User: The target is a HEPN domain-containing protein from Reyranella sp.: MASEPATAWLAVVDDDLRQVVNNLHGPLPSLAGAAYHCQQAAEKLVKAVLVETRIAFPKTHDIGALIGLLPASHPLKTKLADLAKLTPYGVAYRYPAEDIWELPSTATIETWKVVIEEIRQSL

The starting design is a 79-residue minibinder: DEELRYVLELLDKDRSNLMERIVKAYRILKSYPGFSPETKEEIRSIKRQIIRAYKRSPNDPEIAELIKKLKEIVRKALA

In silico complex, binder last:
């Protein structure tokens, strides 16, 4: 059962997951927006787990660095590890460079969303 | 010279926030007046390859090799 501070982070995860759906299946679809909100959801999911584990963390968008703060024995560390590769989708959105990041397919984004949802439901 | 030395600090693959640091390094190198158009395109290509490799895996060993190539370009400019 999530603690009260972790619950606040998880509510924001739920908001980002809704935005993934809106950006994939809404009236104005955007793969870039969907990938971004997957990155945001993943980052905040790891932060919620860190709060639940009573581990302080710095201001960072590096999902791998956040996961690295979890002890090796933490039961979610392995499940979270693959989400570290989402970090670039937040960087591209904050630093819109001429070199546009290759966008993932809808199917790939759906796969990420499912992984995030499965972990979210376990909390 | 100070800009390029700062770029070498940004390209330390063993520190966190590598993707943000790669983007920051590229923005400096993109504007550096001492590079030929060919060198600027090489730098752009390396940066794109680093990001692609990271998307496959943040621990992809190709990332370290690509950062090494980028550092070599910067070090030649400092020589």

Where do they meet?

Model: Binder helices 2 and 3 lie against a helical patch of the target around Pro88, Tyr89 and Val91, and a loop carrying Tyr95, Trp101 and the acidic Glu98, Asp99 and Glu102. Binder Asn17 reaches another target loop at Thr60 and Asp62. All structures and outcomes here are computed, not measured.

User: Does I51L/K55D in the binder weaken the interaction?

Model: Yes, it is predicted to weaken. Binder Ile51 packs on target Trp101, while binder Lys55 lies on target Pro88 and Tyr89 and hydrogen-bonds to Glu102's backbone. The candidate has no reliable pose. Aspartate may be repelled by that glutamate, but the substitutions cannot be separated.

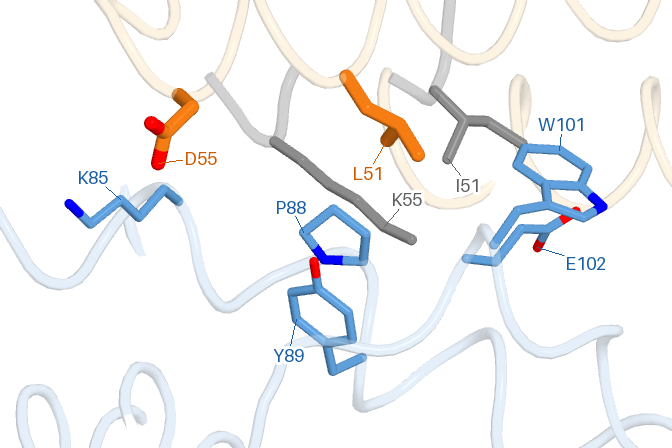
K55D and I51L near target Pro88, Tyr89, Trp101 and Glu102, with old side chains gray, new ones orange and target residues blue. Only one of the repeated predictions is pictured each time, with dashes for its possible hydrogen bonds; the text follows the consensus of the predictions, so the two can differ.

User: Would you expect E20R to loosen the hold?

Model: Yes, the modelled hold loosens. Binder Glu20 rests on target Tyr95, and arginine leaves the placement uncertain. A positive charge plausibly clashes with target Arg94 nearby.

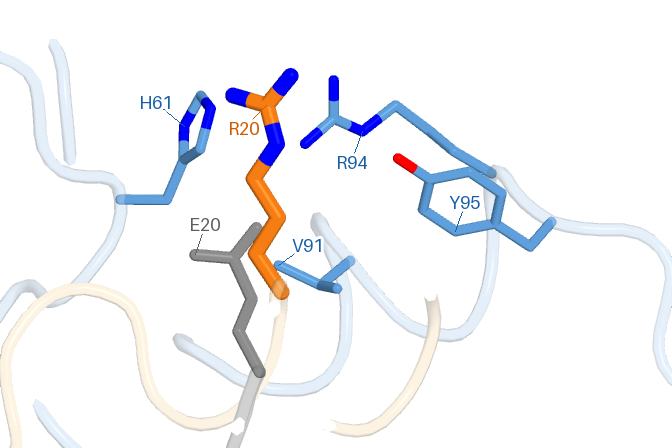
E20R beside target Val91, Arg94 and Tyr95.

User: Should I expect M19I/S57D to leave binding intact, or change it?

Model: Change it for the better, by prediction, so this becomes the running best. Binder Ile19 keeps methionine's contact with target Pro88 and adds Val91, while position 57 has no steady contact either way. Binder Glu20 also gains a hydrogen bond to target Tyr95, and binder Arg48 a salt bridge to target Glu102. The branched isoleucine may fit this nonpolar patch better, though it is not tested alone.

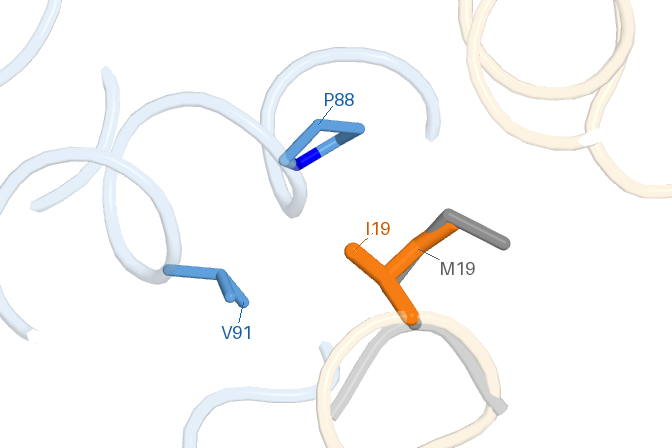
M19I beside target Pro88 and Val91.

User: Gain, loss or no change from K30E/K55F?

Model: A large predicted loss, with no dependable pose. Glutamate replaces binder Lys30's salt bridge partner charge with one that should repel target Glu98. Phenylalanine cannot make Lys55's hydrogen bonds to the target backbone and may be too bulky. Either could be responsible.

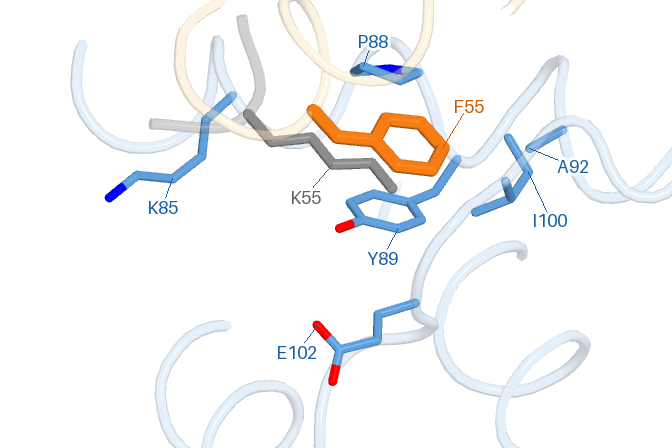
K55F near target Pro88, Tyr89, Ile100 and Glu102.

User: Does I19M/E20W bind more tightly or more loosely than the running best?

Model: Far more loosely, as modelled, and its position is unresolved. It gives up the isoleucine that reaches target Val91 and the glutamate bonded to target Tyr95. Since the start tolerates methionine, the bulky tryptophan is the likelier cause.

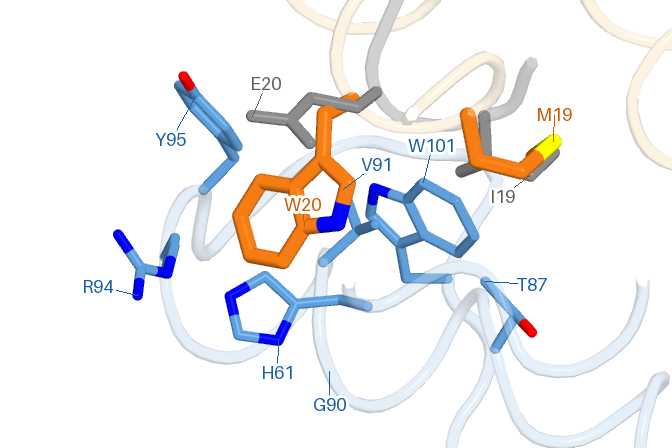
E20W and I19M near target Val91, Arg94, Tyr95 and Trp101.

User: Does E20K/R27I weaken the interaction?

Model: Yes, severely in the prediction, which finds no settled arrangement. Binder Arg27 packs on target Tyr95 and pairs with target Glu98, a salt bridge isoleucine cannot form. Lysine also removes Glu20's acidic group and puts a positive charge near target Arg94.

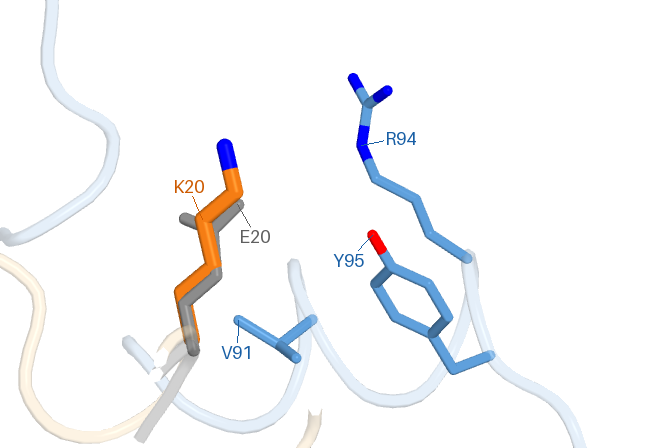
E20K beside target Val91, Arg94 and Tyr95.

User: Would you expect N17Y/R52H to loosen the hold?

Model: Yes, the computed hold is looser and the pose uncertain. Binder Asn17 hydrogen-bonds to target Thr60 and, through backbone, Asp62, where tyrosine may be too large. Histidine, short and mostly neutral, is unlikely to keep binder Arg52's salt bridge to target Glu102.

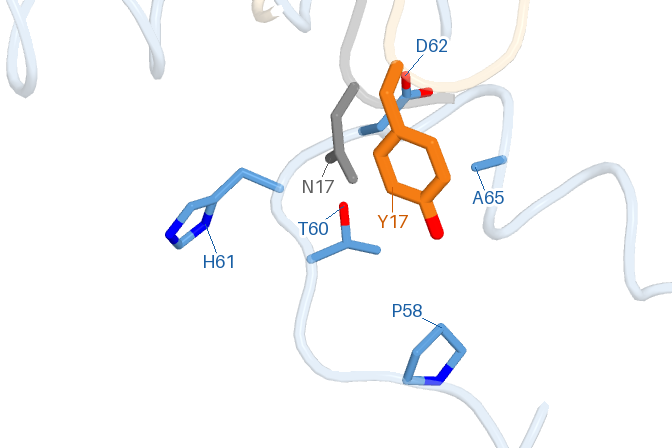
N17Y near target Thr60, His61 and Asp62.

User: Does I19Y leave binding intact, or change it?

Model: It changes predicted binding much for the worse, leaving no trustworthy pose. The space against target Pro88 and Val91 accepts methionine or isoleucine but apparently not a rigid ring with a polar tip.

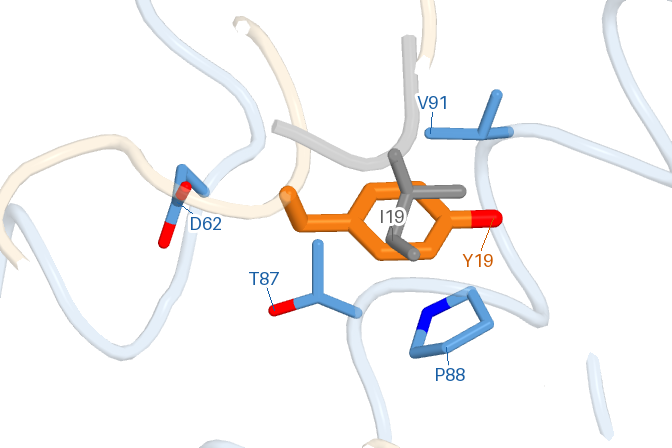
I19Y beside target Thr87, Pro88 and Val91.

User: Gain, loss or no change from N17H/R27K?

Model: A predicted loss. Binder His17 packs on target Thr60 and Asp62 and keeps the backbone bond, but loses the hydrogen bond to Thr60. Binder Lys27 still touches target Tyr95 but no longer bridges to Glu98, and binder Glu20 loses hold of Tyr95. Similar polarity or charge seems insufficient without the same geometry.

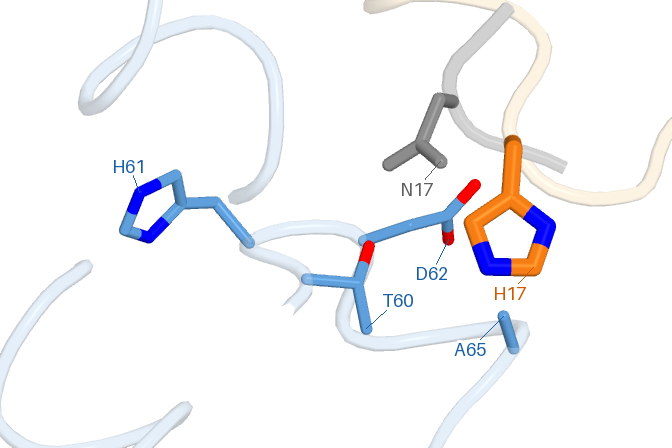
N17H near target Thr60, His61 and Asp62.

User: Is N17T/Y54F tighter or looser than the running best?

Model: Much looser, by prediction, with no reliable placement. Threonine may be too short to reproduce Asn17's bond to target Thr60. Phenylalanine removes only the hydroxyl from binder Tyr54, which lies on target Thr87 and Pro88. This candidate alone cannot apportion the loss.

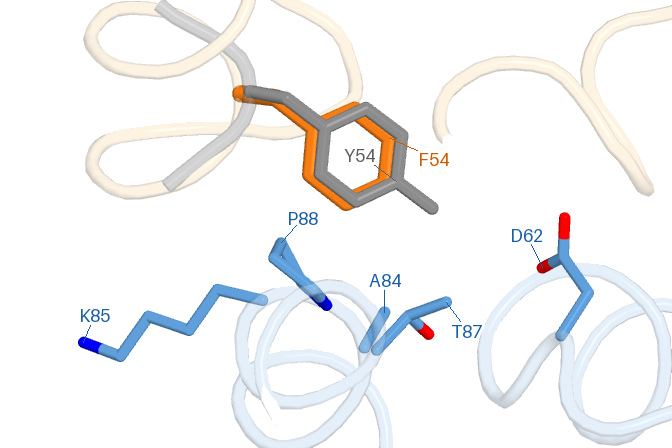
Y54F near target Lys85, Thr87 and Pro88.

User: Does K55I weaken the interaction?

Model: No, the modelled interaction tightens, and this is the new running best. Binder Ile55 keeps the packing on target Pro88 and Tyr89 while giving up lysine's hydrogen bonds to the backbone of Ile100 and Glu102. A compact nonpolar group probably covers those rings without the cost of partly burying a charge.

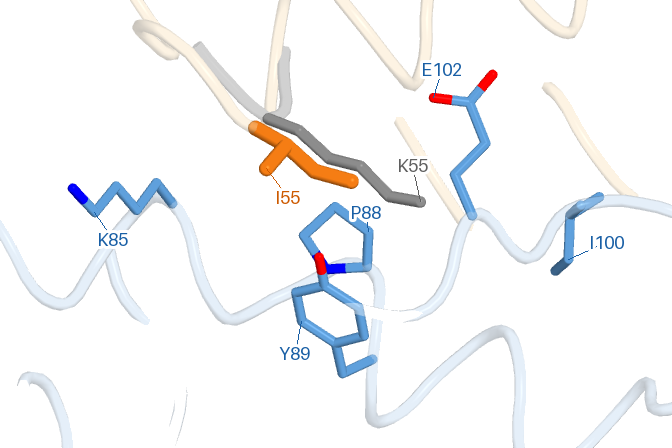
K55I near target Pro88, Tyr89, Ile100 and Glu102.

User: Would you expect R44K/I55R to loosen the hold?

Model: Yes, the predicted hold loosens greatly. Binder Lys44 retains arginine's salt bridge to target Asp99. Binder Arg55 keeps its packing and adds hydrogen bonds to target Tyr89 and Glu102's backbone, plus a salt bridge to Glu102. These contacts do not explain the loss, though burying a charge may again be costly.

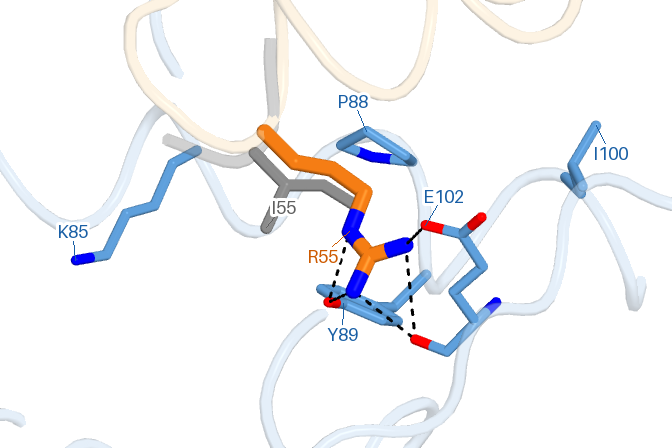
I55R near target Pro88, Tyr89 and Glu102.

User: Should I expect K13P/S16T to leave binding intact, or change it?

Model: Expect a change for the better, and both substitutions are carried forward. Binder Ser16 only grazes target Asp62 and Ala65, whereas threonine, with its extra methyl, packs on Ala65. Position 13 makes no lasting contact before or after, though proline might stiffen the binder loop.

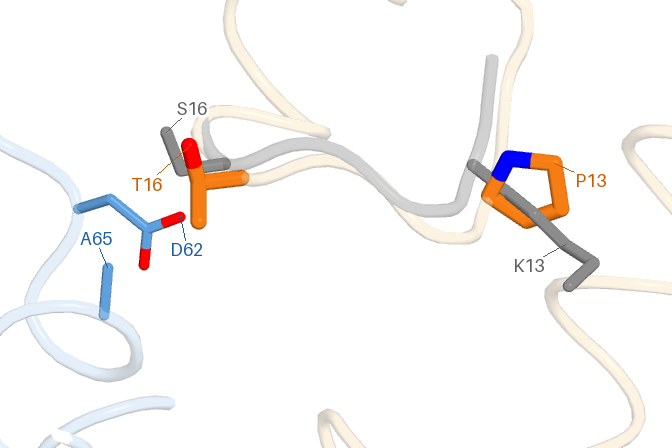
S16T and K13P, with target Asp62 and Ala65.

User: Gain, loss or no change from K47V/Y54F?

Model: A large predicted gain, making this the running best. Binder Val47 trades lysine's hydrogen bonds to the backbone of target Glu98 and Asp99 for packing on Ile100. Binder Phe54 touches target Lys85, Thr87 and Pro88, just as tyrosine does. Binder Glu20 gains packing on target Val91 and Tyr95, and binder Val23 on target Trp101, while binder Arg48 loses a bridge to target Asp99.

Better nonpolar packing is a plausible reason, though neither substitution is isolated. Phenylalanine's presence here also suggests that threonine is the problem in N17T/Y54F.

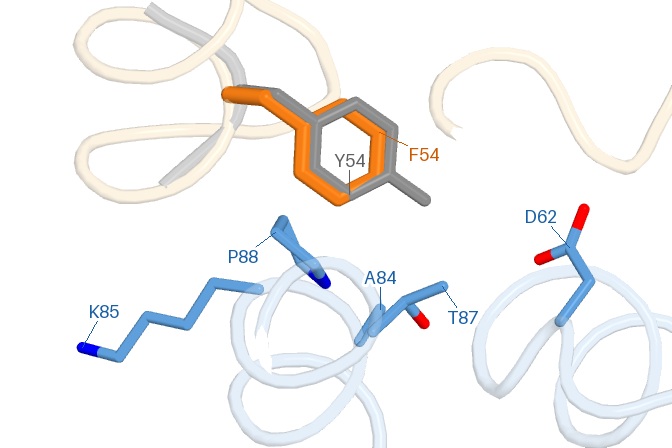
Y54F near target Lys85, Thr87 and Pro88.

User: Does E72A bind more tightly or more loosely?

Model: Neither; predicted binding is about the same, and the running best stays. Binder position 72, on helix 4, has no steady target contact with either side chain.

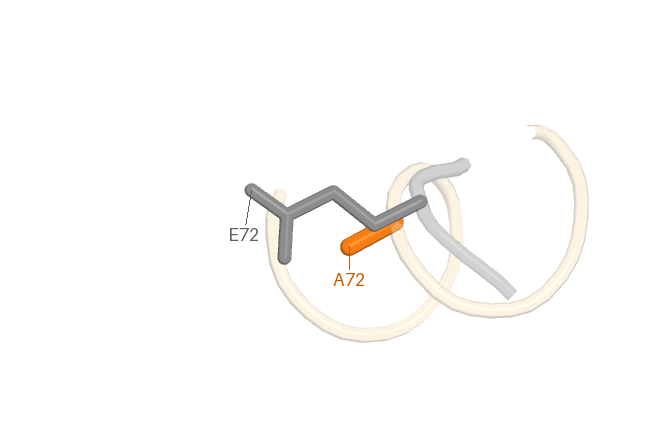
E72A, with no target residue close enough to draw.

User: Does Y26R/F54V weaken the interaction?

Model: Yes, the computed interaction weakens. Binder Arg26 stays on target Ile100 and replaces tyrosine's hydrogen bond to Asp99 with salt bridges to Glu98 and Asp99. Binder Val54, however, reaches only target Pro88, losing Lys85 and Thr87. Binder Val23 loses target Val91 and Ile100, although binder Ile19 gains target Trp101. The lost packing may outweigh the new charge pairs.

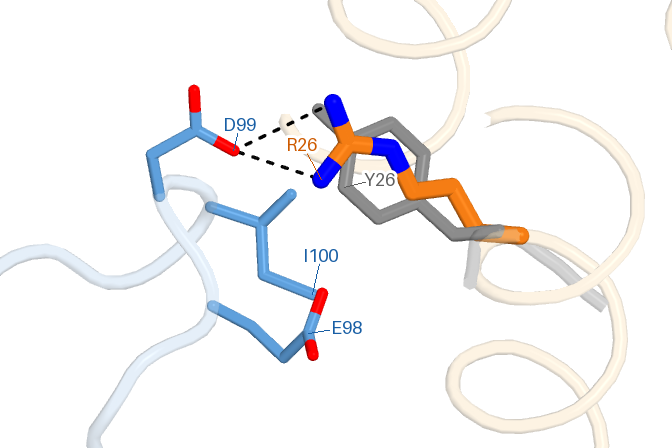
Y26R beside target Glu98, Asp99 and Ile100.

User: Which design is best overall?

Model: The one carrying K13P/S16T/M19I/K47V/Y54F/K55I/S57D, which has a confidently modelled interface and is predicted to bind far better than the start: DEELRYVLELLDPDRTNLIERIVKAYRILKSYPGFSPETKEEIRSIVRQIIRAFIRDPNDPEIAELIKKLKEIVRKALA

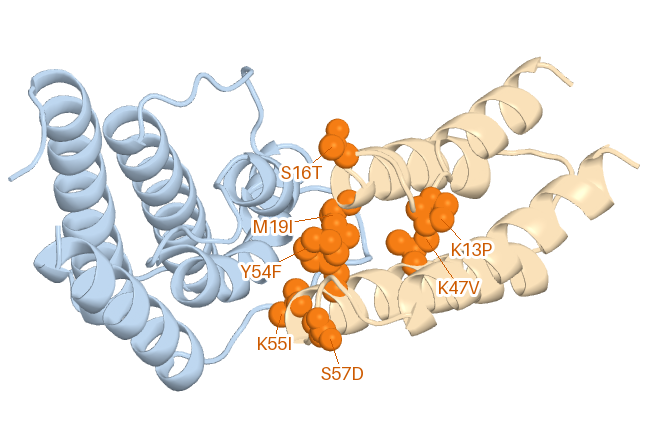
The final complex, with the target pale blue, the binder pale orange and side chains that differ from the start as orange spheres.

User: What does this target want from a binder?

Model: The predictions favor compact nonpolar side chains at binder positions 19, 23, 47, 51 and 55, covering target Pro88, Tyr89, Val91, Ile100 and Trp101, with an aromatic ring at 54 across target Lys85, Thr87 and Pro88.

Around that core, they favor binder Asn17 against target Thr60 and Asp62, and binder Glu20 bonded to target Tyr95 and paired with Arg94. Binder Thr16 packs on target Ala65, and binder Tyr26 bonds to target Asp99. Binder Arg27, Lys30, Arg44, Arg48 and Arg52 meet the target's acidic Glu98, Asp99 and Glu102.

They disfavor tyrosine at 19, a positive charge at 20 and a charged residue at 55. Replacing Asn17, shrinking the ring at 54 and removing salt bridges also look risky, though that evidence comes from paired substitutions. Extra polar contacts alone do not ensure better predicted binding.